Editing a minibinder against a VapC45 PIN-like domain protein

The target is a VapC45 PIN-like domain-containing protein from Pseudomonadota.

Target sequence: MKVFVDHNISPHLARGLHCILAPEGHTVTALEDKFDRGVADATWIGQLGREGGWWVLTDDHRIKTRPPERAAWRAANMRGLFLAKGWRTLSTVTKAGRLLLSWSKFVDIDRVTTGAAMYEVPIGFNTGLRQLPF

Starting binder sequence: SDPAEFARALAKQLLSEADEDDNADFDDKEKALVKAIANGDVDKAQEAARKLLDDDTTTTPASRRRRKLFIALARFFLKFRKYFSS

Predicted structure:
Amino acid sequence: MKVFVDHNISPHLARGLHCILAPEGHTVTALEDKFDRGVADATWIGQLGREGGWWVLTDDHRIKTRPPERAAWRAANMRGLFLAKGWRTLSTVTKAGRLLLSWSKFVDIDRVTTGAAMYEVPIGFNTGLRQLPF
Amino acid sequence: SDPAEFARALAKQLLSEADEDDNADFDDKEKALVKAIANGDVDKAQEAARKLLDDDTTTTPASRRRRKLFIALARFFLKFRKYFSS
Repeated sequence: MKVFVDHNISPHLARGLHCILAPEGHTVTALEDKFDRGVADATWIGQLGREGGWWVLTDDHRIKTRPPERAAWRAANMRGLFLAKGWRTLSTVTKAGRLLLSWSKFVDIDRVTTGAAMYEVPIGFNTGLRQLPF
Repeated sequence: SDPAEFARALAKQLLSEADEDDNADFDDKEKALVKAIANGDVDKAQEAARKLLDDDTTTTPASRRRRKLFIALARFFLKFRKYFSS
């Protein structure tokens, strides 16, 4: 599973997850390790869409509410994991632990998600993912 | 030593989650691994990692999926063991 972590989330989170998950065949990439930090949303969304196979991990819900960003998302067939409220107050290491505990759920939806999609990641790792309208 | 420091902090976090009964259902091997890593006990962590990787006990599909996290952590620890000793 390939996961791209946007600039609103610590690149240390992405790099730490990658160290643990890469031997198991997953990829976790921080935005700043792939793009210039000032890159526009439409640019990285478009590029990831052309590459294919990416999920985006983000806590920026404006992507789903602003029409240009939604249109770019649909055009790229982008798939997103949107962190629910409450994640922002967690430490980087607490986020990492809960994301790892949720990781099997991400693998499950990856197998069945074939088009543009947005899922909400609840703060509890025993709770199912909720598909978001956009 | 970023990987070892990250892994020790992660182990402490996972151990804290295991102590909250409603949030995690870790078995004894999984708890032993994260406890040893969190405490910096490299010899116990190596023993716990080997026992976890050698476990052929049949489990539910859900248990097996969660076990993959601890398999990944066990393999990571064994690969980077020398960085945990310093």

All structures and binding outcomes here are computational predictions, with none measured in an experiment.

The first mutant combined A9V and R75Q. In the starting binder, the initial parent, A9 on helix 1 lay against target V93, and R75 on helix 4 formed a salt bridge with target E24. The pair was expected to reduce affinity and was dropped. The mutant could not be placed reliably on the target, so its contacts were unknown. Glutamine lacks the charge for a salt bridge and valine might have crowded V93, but either edit could have been responsible.

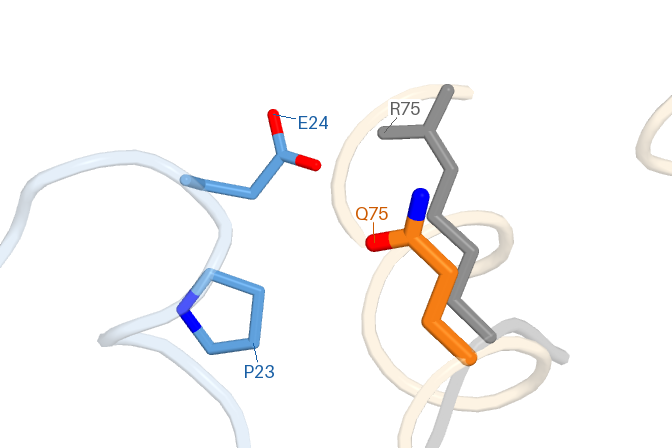
R75Q near target P23 and E24, with the old side chain gray, the new one orange and target residues blue, as in every close-up. These views use one predicted model apiece and draw its polar contacts as dashes; some don't hold up in repeat predictions, and the text doesn't count them.

Q13V came with F76L. Binder Q13, on helix 1, touched target V93 and T94 and hydrogen-bonded to T94, while F76, on helix 4, rested on target C19. Predicted affinity fell, and the parent stayed. No dependable complex emerged, though losing either the amide or the broad aromatic ring was a plausible cause.

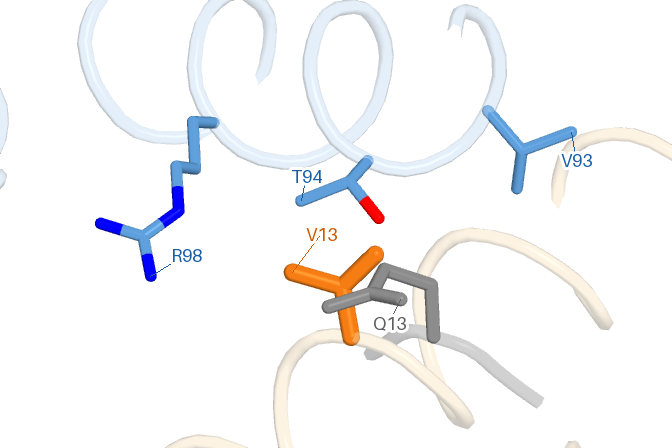
Q13V near target V93, T94 and R98.

E17R and R66I were made together. Binder E17, on helix 1, lay along target R98 and formed a salt bridge with it. R66, on helix 4, touched target F125 and hydrogen-bonded to N126. This mutant was expected to reduce affinity and was set aside. Its placement was uncertain. An arginine facing R98 may have turned attraction into repulsion, and isoleucine has no side-chain group for hydrogen bonding.

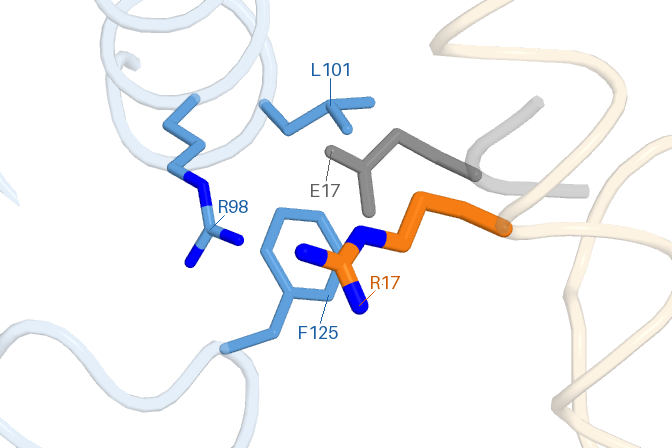
E17R near target R98, L101 and F125.

Q13N shortened the binder side chain that touched target V93 and bonded to T94. It came with S86Q at the binder's C-terminus, where serine had no lasting target contact. Together they were expected to enhance affinity, and both entered the parent. N13 kept the glutamine's contacts, and Q86 stayed off the interface. Binder P3 reached target C19, while R66 lost F125 and N126. The shorter amide may have held its hydrogen bond with less flexibility, but neither edit was tested alone.

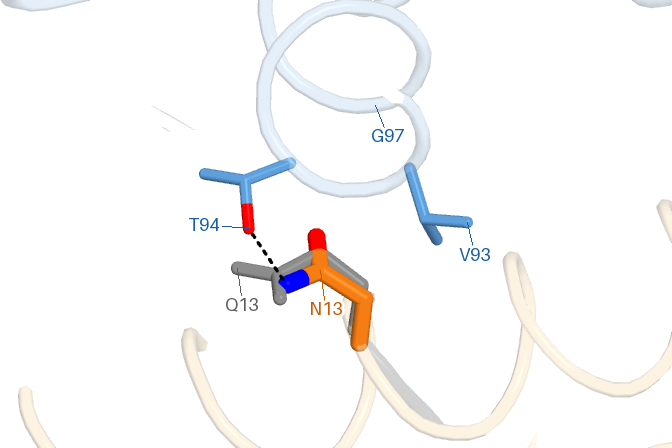
Q13N near target V93, T94 and G97.

F6I changed a helix 1 residue whose ring sat on target G16, I20 and A96. A large drop in affinity was predicted, so F6 stayed. The modelling gave no trustworthy binding arrangement. Glycine and alanine leave room on a helix surface for a flat ring, and the smaller, branched isoleucine probably could not fill that space.

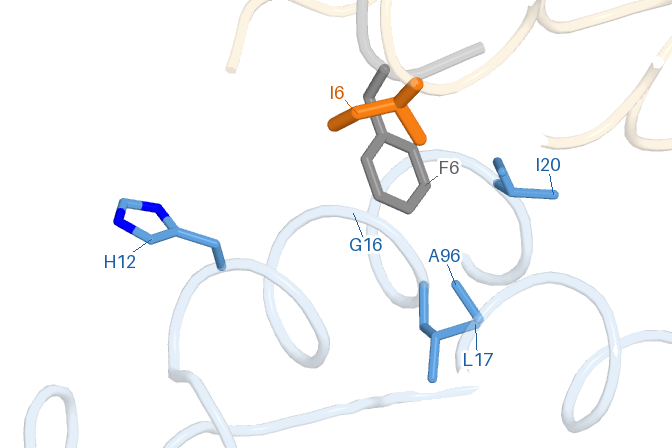
F6I near target G16, I20 and A96.

E17L was paired with K68R. Binder E17 still bridged to target R98, and K68, on helix 4, had no regular partner on the target. The combination was expected to reduce affinity and was discarded. With no reliable complex to inspect, suspicion fell on the lost negative charge, since K68R conserved its own charge.

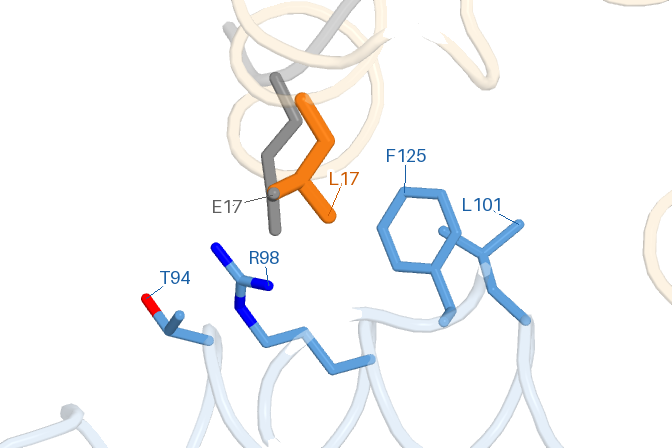
E17L near target T94, R98, L101 and F125.

E17L was then made alone, again replacing the partner of target R98. It was expected to reduce affinity sharply and was not kept. The binding arrangement was again unresolved, but this edit was evidently enough to do the damage. Both arginine and leucine had now appeared in poorer mutants, suggesting that R98 needed an acidic partner.

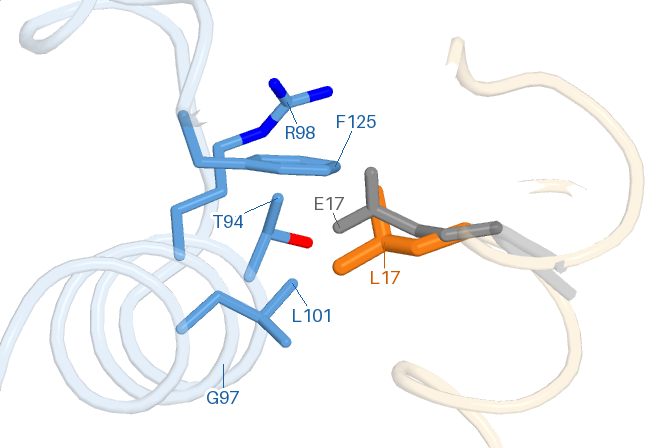
E17L near target T94, G97, R98, L101 and F125.

N13V replaced the binder asparagine that touched target V93 and hydrogen-bonded to T94. Predicted affinity dropped steeply, leaving N13 in place. The mutant's position on the target was doubtful. Valine could offer nonpolar contact but no side-chain hydrogen bond, so the amide shared by glutamine and asparagine was probably what mattered.

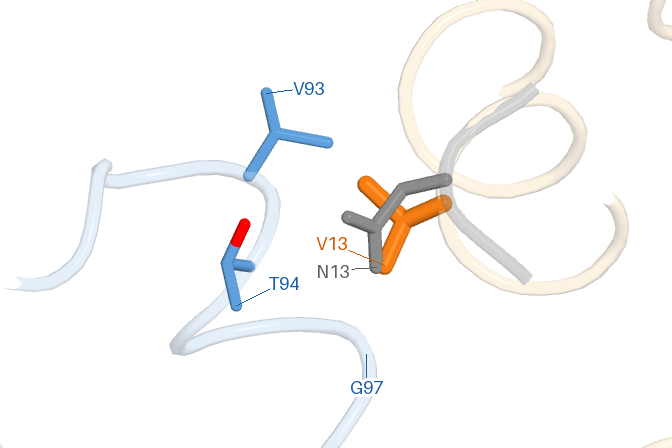
N13V near target V93, T94 and G97, with the mutant laid onto the parent's pose.

A72N altered a helix 4 alanine that lay against target E24. The edit was expected to reduce affinity greatly and was rejected. No convincing complex was found. Asparagine forms helices less readily than alanine, and its polar group may have been costly to bury beside target I20.

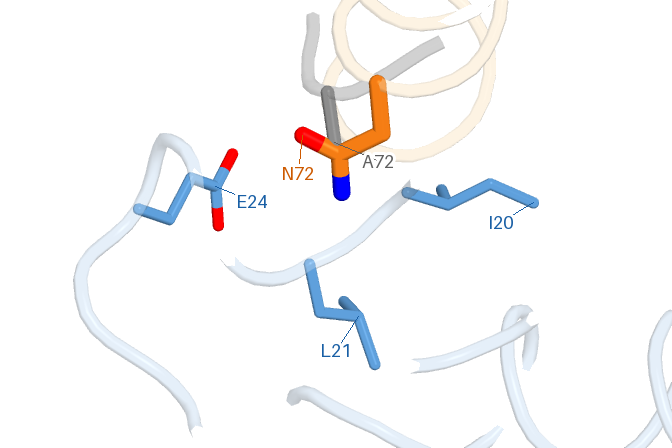
A72N near target I20, L21 and E24.

R65L changed a helix 4 arginine that, in this parent, only rested against target S104. It was expected to leave affinity about unchanged, and the parent was retained. L65 touched target W103 and S104. Binder F6 traded target A96 for V93, E17 reached F125 and K68 reached E24, while P3 lost C19 and L69 lost L100. These gains and losses may have roughly cancelled.

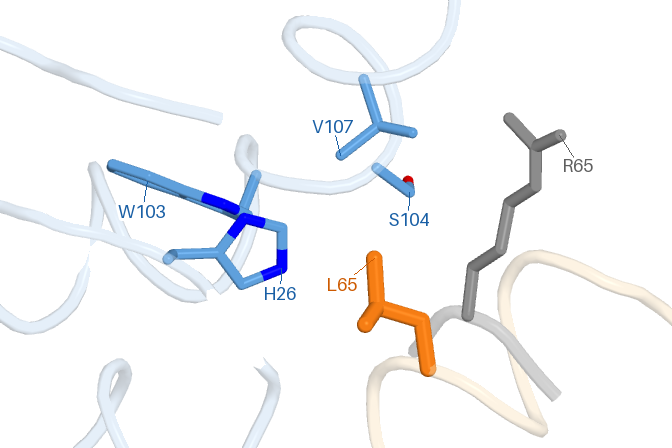
R65L near target W103 and S104, with the parent laid onto the mutant's pose.

A24L, in a binder loop, was combined with P61R on helix 4. Neither old residue touched the target consistently in this parent. The pair was expected to enhance affinity greatly, and both edits were carried forward. L24 settled on target L101 and F125, R61 made no lasting contact, and binder P3 left target C19. Covering that hydrophobic patch was the likeliest source of the gain, although replacing proline might also have helped the helix.

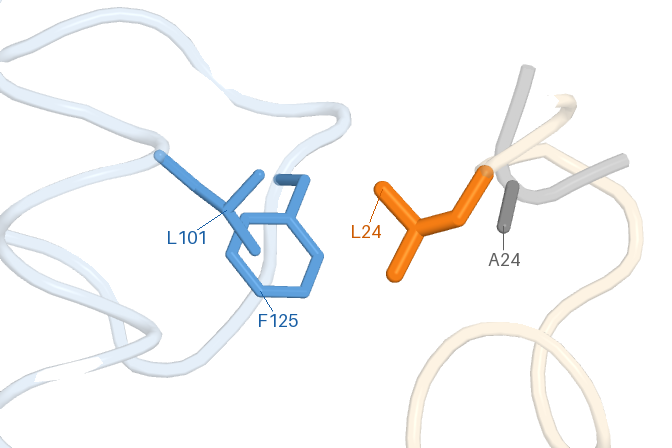
A24L near target L101 and F125.

F6T came with I71N. Binder F6 covered target G16, I20 and A96, whereas I71, on helix 4, only grazed target E24. A much lower affinity was predicted, and neither edit survived. The complex could not be modelled with confidence. The result agreed with F6I in suggesting that small, branched side chains could not replace the ring, though I71N may have contributed.

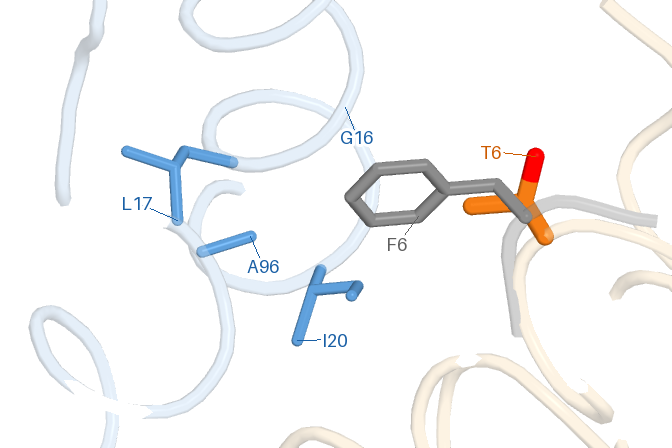
F6T near target G16, L17, I20 and A96.

A72V put valine in place of the binder alanine lying against target E24. This was expected to enhance affinity, and the mutant became the parent. V72 touched both I20 and E24 of the target. Binder K79 gained target P23, while R65 lost its packing against S104. A little more nonpolar bulk apparently suited this spot, without the burial cost that asparagine may have paid.

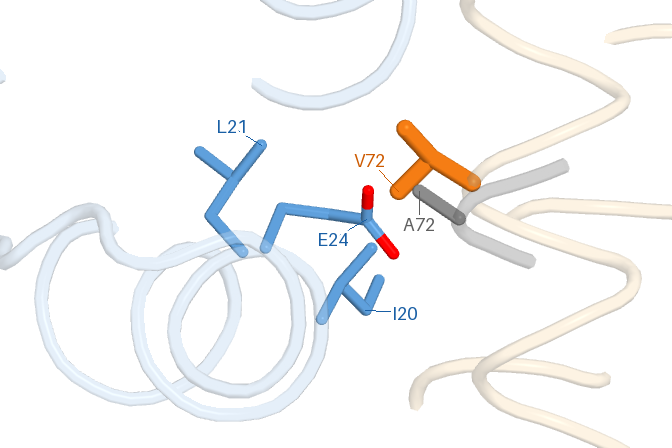
A72V near target I20, L21 and E24.

L24F exchanged the binder leucine on target L101 and F125 for an aromatic residue. Predicted affinity rose, and F24 joined the parent. It kept both partners. Elsewhere, binder R66 met target F125, K68 met S104 and F80 met P23, while V72 lost I20. The larger ring probably covered the hydrophobic patch more fully and may have adjusted how helix 4 sat.

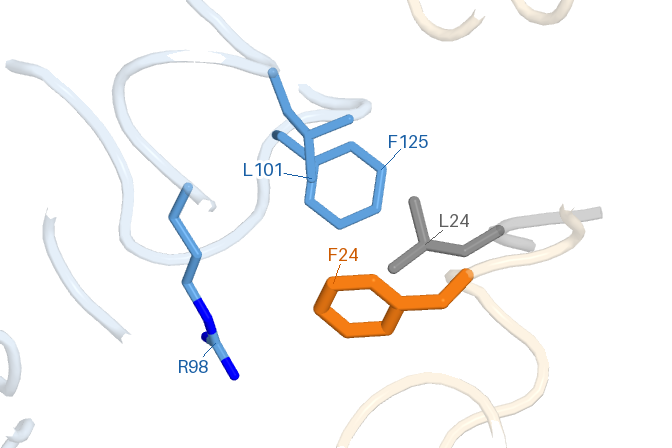
L24F near target L101 and F125.

D54R and V72N were introduced together. Binder D54, on helix 3, had no stable target contact, and V72 lay against target E24. The mutant was expected to reduce affinity substantially and was dropped. R54 stayed off the interface, while N72 touched target I20 and P23 and hydrogen-bonded to E24 and the backbone of I20. Helix 1 contacts shifted as well: binder F6 lost target I20, P3 lost C19 and N13 lost V93, although F6 and A9 gained V93 and L14 gained G97. As A72N had suggested, an amide seemed ill suited here, even with hydrogen bonds, but D54R could have shared the blame.

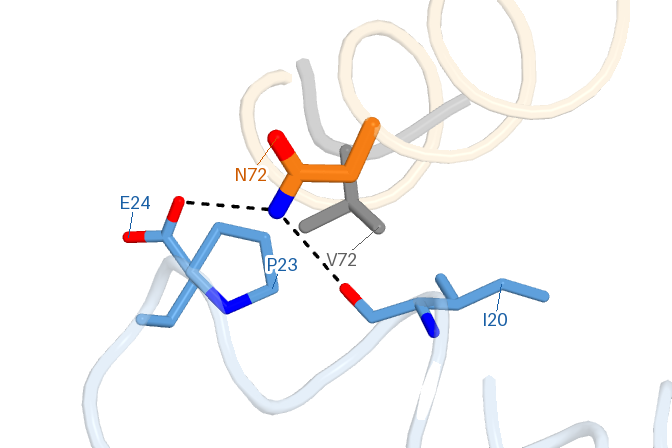
V72N near target I20, P23 and E24, with the parent laid onto the mutant's pose.

R65L was tried again in the current parent, where binder R65 hydrogen-bonded to target S104, touched K105 and formed a salt bridge with D108. This time the edit was expected to reduce affinity severely, and R65 remained. L65 merely brushed target L101, S104 and K105. The earlier parent had no such polar contacts to lose, which probably explains why the same edit had been neutral there.

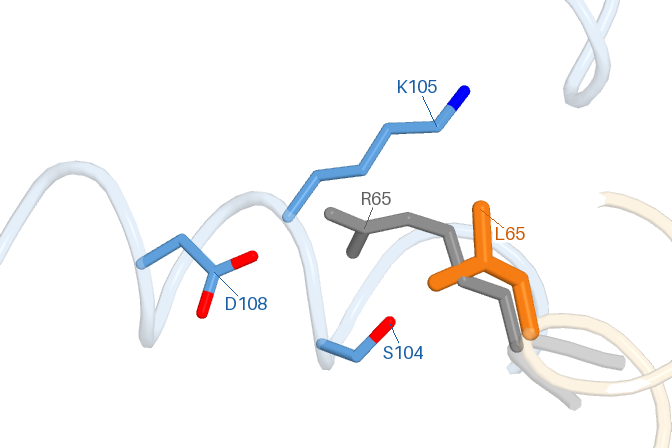
R65L near target S104, K105 and D108.

K68R, made alone, changed a binder lysine that now rested on target S104. Predicted affinity held roughly steady, so the parent kept K68. R68 touched the same serine, suggesting that either long, basic side chain could serve.

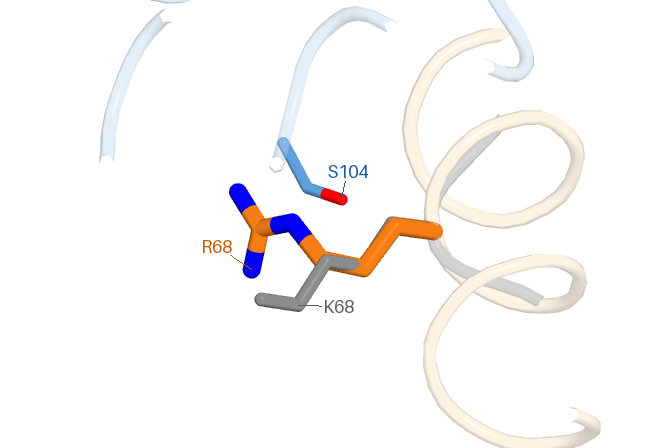
K68R near target S104.

The best design was therefore the parent formed by L24F, carrying Q13N, A24F, P61R, A72V and S86Q relative to the start. Its interface was modelled with confidence, and its expected affinity was far higher than the starting binder's.

Best binder sequence: SDPAEFARALAKNLLSEADEDDNFDFDDKEKALVKAIANGDVDKAQEAARKLLDDDTTTTRASRRRRKLFIVLARFFLKFRKYFSQ

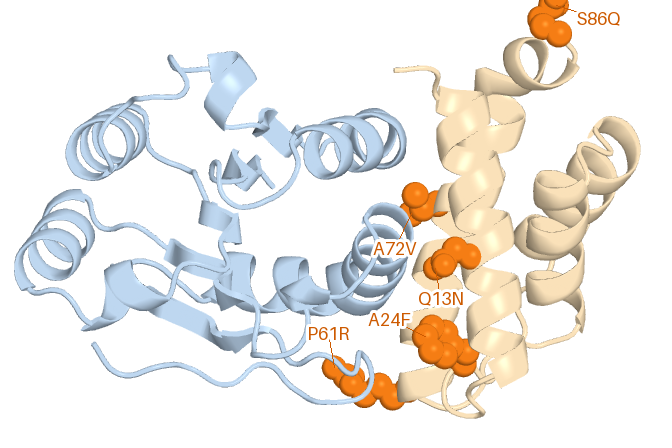
The whole final complex, with the target pale blue, the binder pale orange and the side chains that differ from the start as orange spheres.

The predictions favored a binder with an aromatic ring at position 6 over target G16, I20 and A96, a large hydrophobe, preferably phenylalanine, at 24 on L101 and F125, and a small nonpolar residue, preferably valine, at 72 beside E24. Among polar contacts, they favored an amide at 13 for target T94, an acid at 17 for R98, and arginine at 65 where it could reach S104 and D108. Binder R75 against target E24 and F76 against C19 and I20 also looked worth keeping, though each was edited only as part of a pair. The predictions argued against shrinking F6, replacing those polar partners with hydrophobes, facing target R98 with a positive charge, or putting asparagine at binder position 72.